# Shaping a nanobody against a thioredoxin family protein

Target, a thioredoxin family protein from Geodermatophilaceae: MSAVSLSERDFAATVAGDGIVLVDFRAPWCGPSRRFGPVLEAAARRHPDVRLAAVDIEAERDLARAVGVRAVPTLLVYRDGVLVFAEPGALAADSLDLLIATIRDLDMRAVREQYPAG

Starting nanobody: QVQLQESGGGLVQAGGSLRLSCATSTHISSLFSVAWFRQAPGKEREFVAVLFPRSGSTDYANSVKNRFTISRDNAKNTVYLQMNSLKPEDTAVYYCAAKTKDGVLRLEDFFDNWGQGTQVTVSS

In silico complex, binder last:
């Protein structure tokens, strides 16, 4: 399953929805970023309830700046509209599976109390 | 602060079994998750298995599925890793890790308590 490309105009609506959204901030000139895409696509196939989106930082410089992304690849994960994970660097497939399993098990009421202005 | 102590490592021949223990200083039910990781020489630490006490769910790395089982004994505040059909590739230092709080912002902050590790060596 290929990632849905996002721009500044559709980013907020996409990440605000129910469920888990993986957002990969990427660049075509970055080798590690290009290698991470297929890893994310495989994870999305293993977890069909999870949506996969991507932001090209060259096309969306203002968006990348606004969310604080300074390196590629950077993975942001939202659940039910709340940013629950942000990390620069690629993740291995097993690490992505662990991350998704962890995010599914979160008590989102407790999370919102810790991060009230998501 | 939760303290974690691994035990049960050792030398075993290929095809053999070992059970690792991770004793915790608190009730298992108070933890968000408990996981096993391993690190072989010259390699990065890798995920092996996780248990989520609240839901009872477990998950495993592909390389250990159907060979390893994570479990717990709440009365003893202990999490186990049963390792069967061991291969030389399973040789590593095995670490127990616990996440005490809901919420995730960074992978390096994911587990907030770690044990010291126990060596497992699988000879052919």
């Amino acid at each position: 399953m290929s990632a849905v490309s996002l721009s500044e105009r559709d980013f907020a609506a996409t990440v605000a929805g129910d469920g888990i959204v993986l957002v990969d901030f990427r660049a075509p000139w970055c080798g590690p970023s290009r290698r991470f895409g297929p890893v994310l696509e495989a994870a999305a196939r293993r977890h069909p309830d999870v949506r996969l989106a991507a932001v090209d930082i060259e096309a969306e410089r203002d968006l990348a700046r606004a969310v604080g992304v300074r390196a590629v690849p950077t993975l942001l994960v939202y659940r039910d509209g709340v940013l629950v994970f942000a990390e620069p660097g690629a993740l291995a497939a097993d690490s992505l599976d662990l991350l998704i399993a962890t995010i599914r098990d979160l008590d989102m009421r407790a999370v919102r109390e810790q991060y009230p202005a998501g | 602060q939760v303290q974690l102590q691994e035990s049960g490592g050792g030398l075993v021949q290929a095809g053999g079994s070992l059970r690792l223990s991770c004793a915790t200083s608190t009730h298992i039910s108070s933890l968000f998750s408990v996981a096993w990781f391993r690190q072989a020489p010259g390699k990065e630490r890798e995920f092996v298995a996780v248990l989520f006490p609240r839901s009872g769910s477990t998950d495993y790395a592909n390389s250990v599925k159907n060979r390893f089982t994570i479990s717990r004994d709440n009365a003893k505040n202990t999490v186990y890793l049963q390792m069967n059909s061991l291969k030389p590739e399973d040789t590593a230092v095995y670490y127990c890790a616990a996440k005490t709080k809901d919420g995730v912002l960074r992978l390096e902050d994911f587990f907030d308590n770690w044990g010291q590790g126990t060596q497992v060596t699988v000879s052919s």

The site is a helical face of the target, including L98, T102 and D105, and a neighboring strand carrying V84 and E87. The nanobody's CDR loops and framework meet the helix, while CDR3 also reaches the strand.

All structures and binding outcomes here are computed, not measured. Numbering runs sequentially along each chain, without an antibody scheme. Mutations are always in the nanobody, and each variant is compared with the baseline, the best design so far.

## K99Y

Does K99Y strengthen or weaken the complex?

Prediction: It weakens it. The CDR3 lysine only grazes target T102, yet tyrosine leaves no reliable binding pose. A rigid, uncharged ring may fit poorly where a flexible, positive chain sat. The starting design remains the baseline.

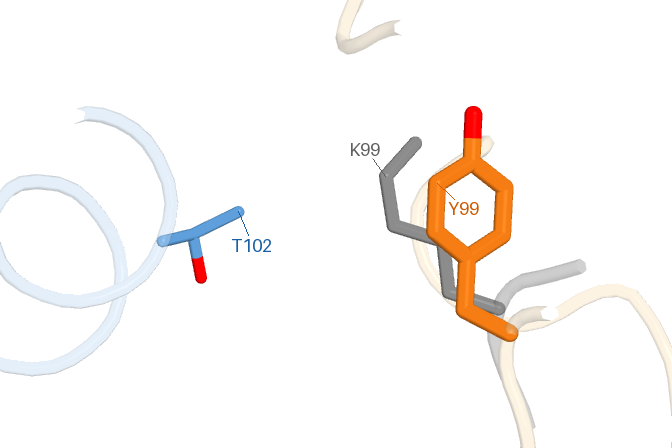
K99Y beside target T102, with the old side chain gray, the new one orange and target residues blue. Only one of the repeated predictions is pictured each time, with dashes for its possible hydrogen bonds; the text goes by what most predictions agree on, which may be fewer bonds.

## F32K/L105V

Would one anticipate weaker binding from F32K/L105V?

Prediction: No, better binding is anticipated. In CDR1, F32 lies against target T102, D105 and L106, whereas lysine only brushes D105. In CDR3, valine keeps the backbone hydrogen bond to target V84 and adds contact with L106. Nanobody K99 also settles against target T102.

Positive charge may suit this acidic neighborhood, but neither mutation can be credited alone. Both enter the baseline.

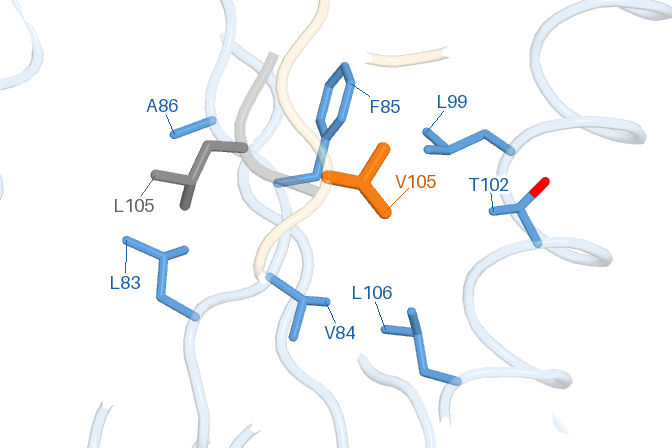
L105V among target V84, F85, T102 and L106.

## R54A/L107I

If R54A/L107I were made, would it lose grip on the target?

Prediction: Yes, its grip would loosen. R54 in CDR2 hydrogen-bonds to the target's D105 backbone and rests against D107, and alanine keeps neither contact. In CDR3, isoleucine touches target E87 but lacks the backbone hydrogen bond that leucine makes there. Either loss could explain the decline, and both mutations are dropped.

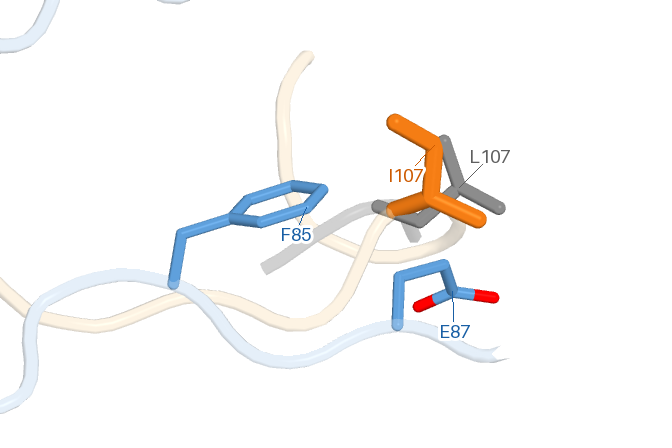
L107I beside target F85 and E87.

## F110G

Is F110G worth synthesizing for tighter binding?

Prediction: Probably not; binding looks about unchanged. The CDR3 phenylalanine covers target L98, L99 and T102, while glycine makes no lasting contact. Losing so much nonpolar surface would usually be costly, but the nanobody adopts a different pose, so this does not show that the ring is idle in the original one. F110 stays.

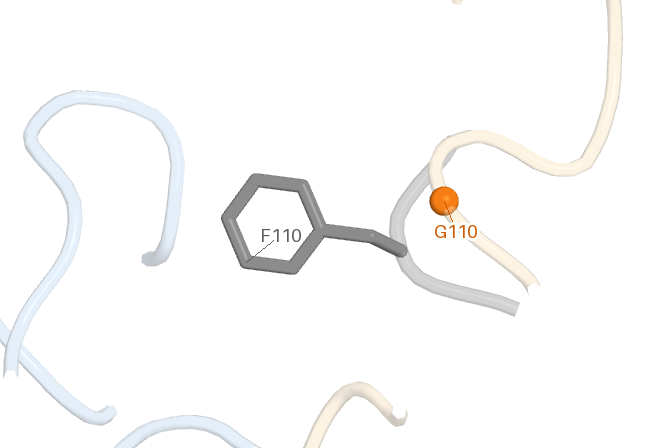
F110G with the earlier nanobody overlaid on the new pose, and no target residue near enough to draw.

## R54F

In a word or two, what does R54F do to binding?

Prediction: Steep decline. Arginine's contacts with target D105 and D107 give way to a complex with no dependable pose. Phenylalanine, like the earlier alanine, offers neither a side-chain hydrogen bond donor nor a positive charge, which may matter beside two aspartates. R54 is retained.

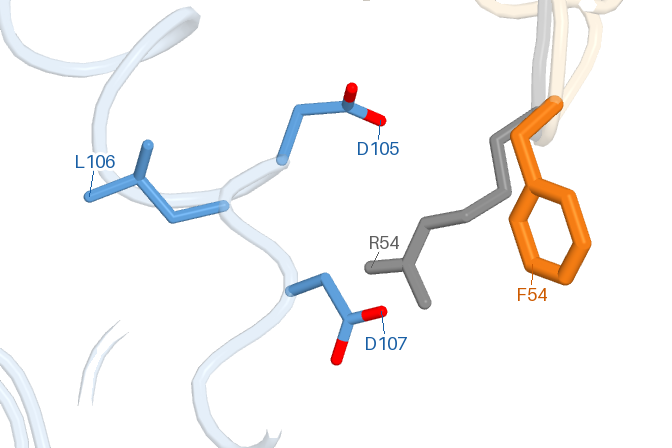
R54F overlaid on the earlier pose, near target D105, L106 and D107.

## F52R

Is it true that F52R would impair recognition of the target?

Prediction: True, and severely. F52 in CDR2 lies across target A101, T102 and D105. Arginine could in principle pair with that aspartate, yet no convincing pose emerges. The patch seems to need a flat, nonpolar cover more than a countercharge, and the baseline keeps F52.

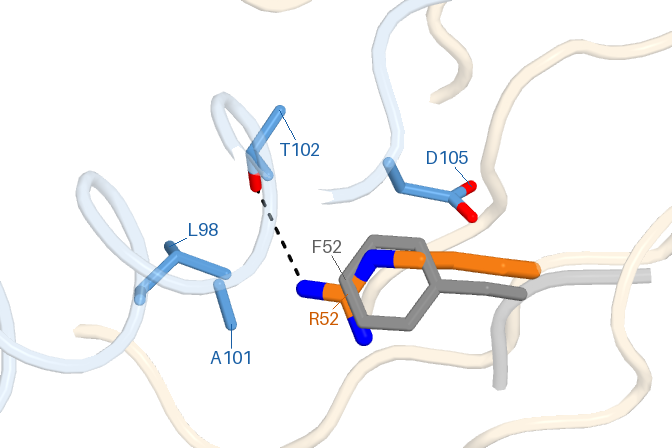
F52R beside target L98, A101, T102 and D105.

## F52D

Does F52D make the complex stronger or weaker?

Prediction: Much weaker. With aspartate replacing the ring over target A101 and T102, the nanobody cannot be placed with confidence. The short side chain probably gives up packing while also bringing negative charge near target D105. It is discarded.

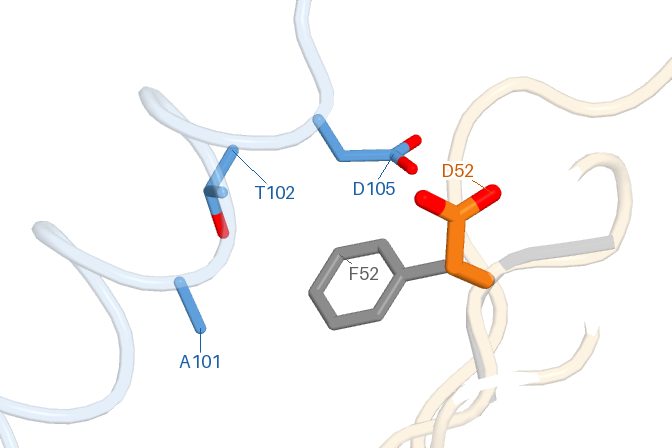
F52D overlaid on the earlier pose, near target A101, T102 and D105.

## F52H

Should F52H be expected to bind less well than the baseline?

Prediction: Yes, far less well. Histidine keeps a flat ring, but the pose becomes uncertain. Being smaller and more polar, it may be unable to reproduce phenylalanine's fit against target A101, T102 and D105. The baseline stands.

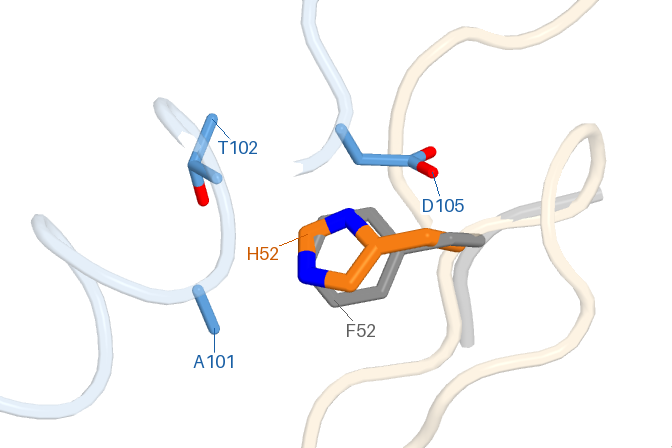
F52H beside target A101, T102 and D105.

## F52P

Would F52P cost the nanobody some of its grip?

Prediction: Yes, a great deal. No trustworthy pose remains. Proline is nonpolar but probably too compact to cover the target helix as phenylalanine does, and its constrained backbone could also distort CDR2. It is not adopted.

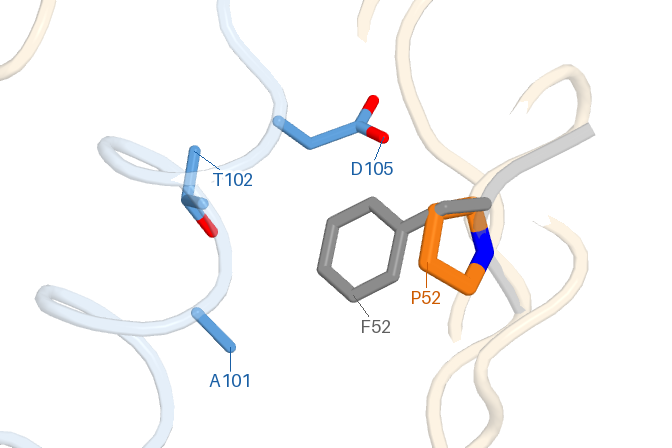
F52P overlaid on the earlier pose, near target A101, T102 and D105.

## F52I/V105I

If tighter binding is the goal, is F52I/V105I worth making?

Prediction: No, it probably binds far worse. The variant replaces the ring on the target helix and enlarges the CDR3 valine that contacts target V84 and L106, leaving no reliable pose. The other results at nanobody position 52 make F52I the likelier cause, though V105I is not tested alone. Neither is kept.

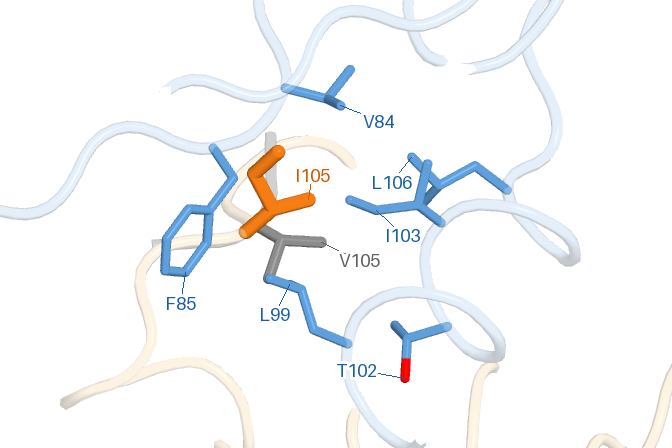
V105I overlaid on the earlier pose, among target V84, F85, T102 and L106.

## K99R

What verdict describes the effect of K99R on binding?

Prediction: Improvement. Arginine preserves lysine's contact with target T102 and adds a salt bridge to target D105. Nearby in CDR3, nanobody D102 now touches target L106.

Both side chains are positive, so the gain probably comes from geometry: arginine's longer reach and broad guanidinium group can engage a carboxylate that lysine misses. K99R joins the baseline.

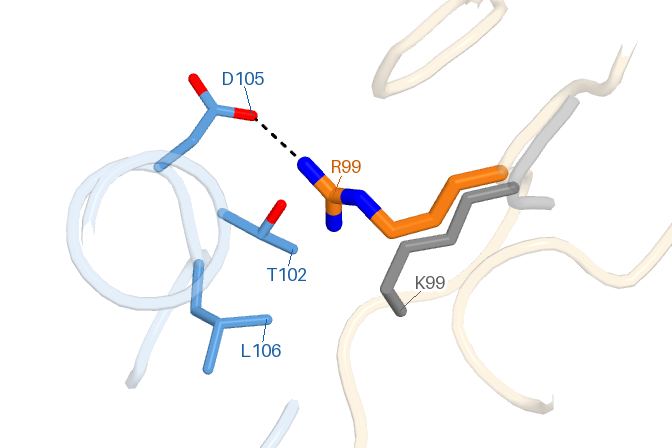
K99R beside target T102, D105 and L106.

## F52K

True or false: would F52K impair recognition of the target?

Prediction: True, recognition would suffer greatly. Even with R99 in the nanobody, exchanging the ring on target A101, T102 and D105 for lysine leaves the pose unresolved. As with arginine here, a flexible, charged chain seems a poor substitute for a broad hydrophobic face. F52 remains.

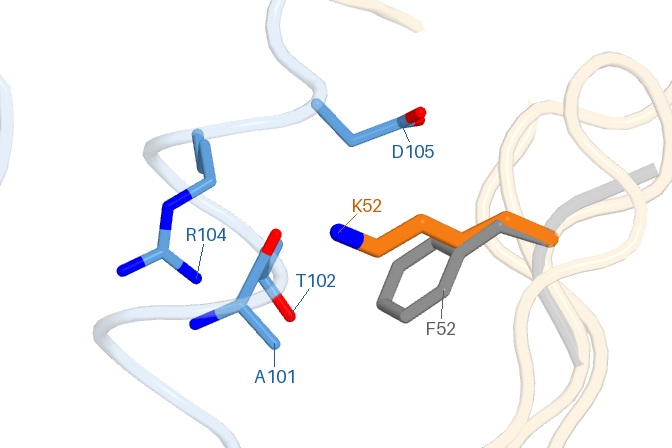
F52K overlaid on the earlier pose, near target A101, T102, R104 and D105.

## R99S

Is the complex strengthened or weakened by R99S?

Prediction: It is greatly weakened. Serine keeps neither the packing on target T102 nor the salt bridge to D105. Nanobody D102 also loses its contacts with target L106 and D107, including a hydrogen bond to the D107 backbone. This suggests that arginine both binds directly and positions the adjoining stretch of CDR3. R99 stays.

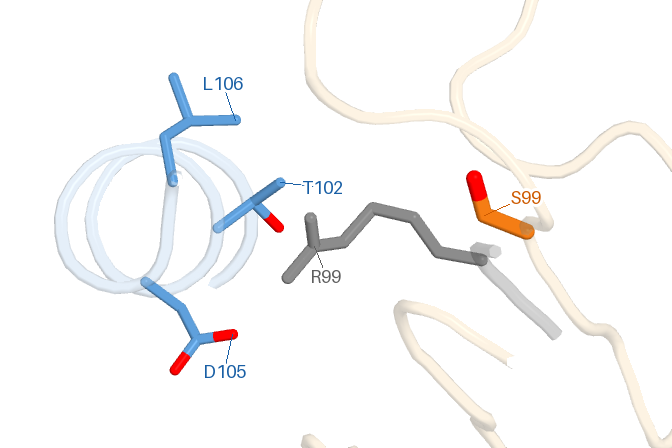
R99S beside target T102, D105 and L106.

## V105L

Would one expect V105L to bind less well than the baseline?

Prediction: No, better binding is expected. In the current baseline, valine only skims target V84 and F85. Leucine restores the backbone hydrogen bond with V84 and reaches target T102 and L106, probably because its extra carbon helps span the gap between strand and helix.

V105L is carried forward, reversing L105V. This hints that F32K drove the earlier pair's gain, although the arrival of nanobody R99 may have changed which side chain fits best.

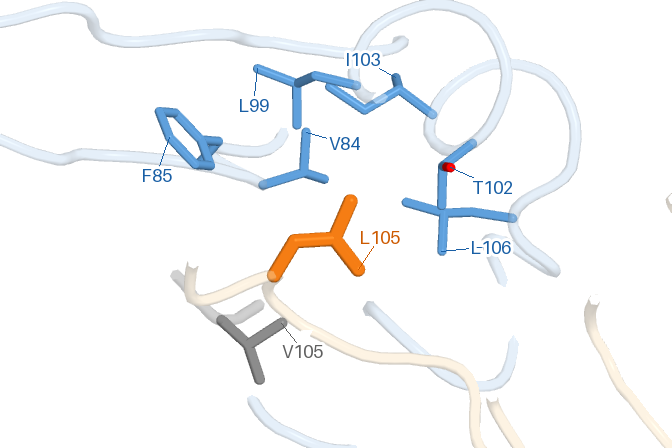
V105L among target V84, F85, T102 and L106.

## L105N

Would the nanobody's hold slacken with L105N?

Prediction: Yes, it would loosen. Asparagine loses the backbone bond to target V84 and the packing on T102 and L106, making only glancing contact with V84 and F85. It is close to leucine in size, so its polarity is the likely problem in this mostly nonpolar groove. Nanobody L107 gains contacts with target S95 and L99, apparently without compensating. Leucine is retained.

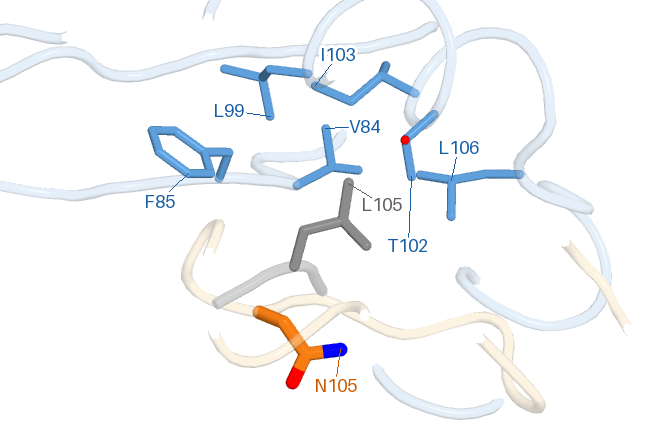
L105N among target V84, F85, T102 and L106.

## D102F

Does D102F merit synthesis in pursuit of tighter binding?

Prediction: No, it likely binds much worse. The CDR3 aspartate rests against target L106 and D107, despite sharing the latter's negative charge. Phenylalanine removes that pairing but lies against target A110 and Q114 instead. Nanobody R99 loses both its T102 contact and its D105 salt bridge, although nanobody S55 gains a hydrogen bond to target D105.

The bulky ring may pull the loop out of position, costing more than the relief of repulsion gains. The aspartate stays.

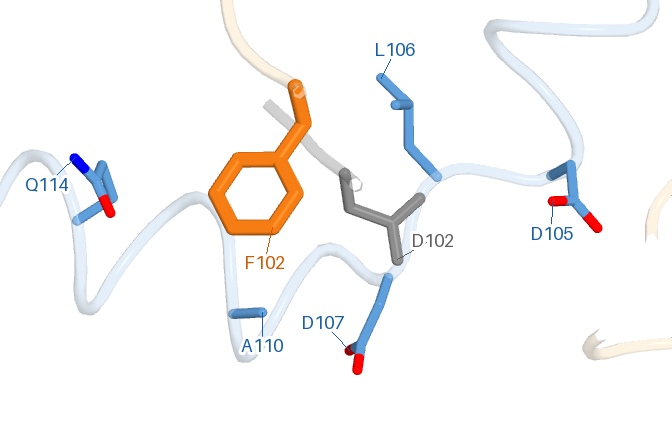
D102F near target D105, L106, D107, A110 and Q114.

## F52V/L107R

Briefly, what is the binding consequence of F52V/L107R?

Prediction: Sharp decline. Valine replaces the ring on the target helix. Arginine replaces a CDR3 leucine that nestles against target F85, E87 and L91 and forms a backbone hydrogen bond to E87. No credible pose results. Losing F52 could suffice, so this says little about arginine beside E87. Both mutations are dropped.

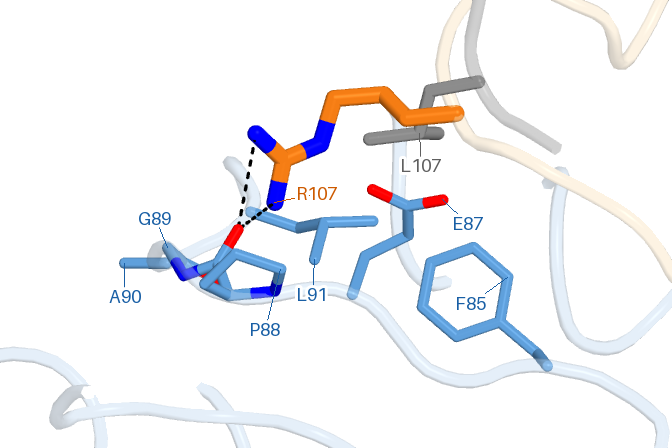
L107R beside target F85, E87 and L91.

## The best design

The best design carries F32K/K99R, with nanobody position 105 back at leucine. It is predicted to bind far better than the start, through a confidently modelled interface.

Final sequence: QVQLQESGGGLVQAGGSLRLSCATSTHISSLKSVAWFRQAPGKEREFVAVLFPRSGSTDYANSVKNRFTISRDNAKNTVYLQMNSLKPEDTAVYYCAARTKDGVLRLEDFFDNWGQGTQVTVSS

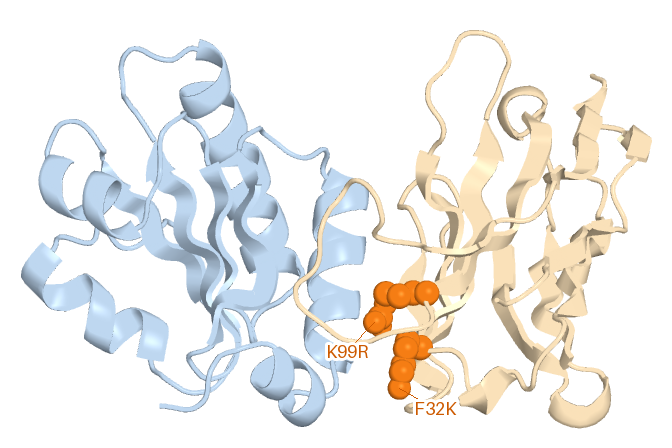
The final complex, with the target pale blue, the nanobody pale orange and side chains that differ from the start as orange spheres.

## What this target wants

On the target helix, the predictions favor phenylalanine at nanobody position 52, covering A101, T102 and D105, and arginine at position 99, bridging to D105. Nanobody F47, V50, F110 and F111 form a hydrophobic cover over target L98, though F110G gives comparable predicted binding in another pose.

Along the strand, they favor leucine at nanobody position 105, bonded through its backbone to target V84 and packed against the helix. Nanobody L107 adds a backbone bond to target E87, but its mutations are never isolated. Nanobody K32 and R54 also seem worth keeping, although neither has a steady contact in the final model.

The predictions argue against replacing nanobody F52, placing tyrosine or serine at 99, asparagine at 105, or phenylalanine at 54 or 102. Even an apparent charge conflict, such as nanobody D102 beside target D107, may be worth tolerating if it helps keep the loop's other contacts in place.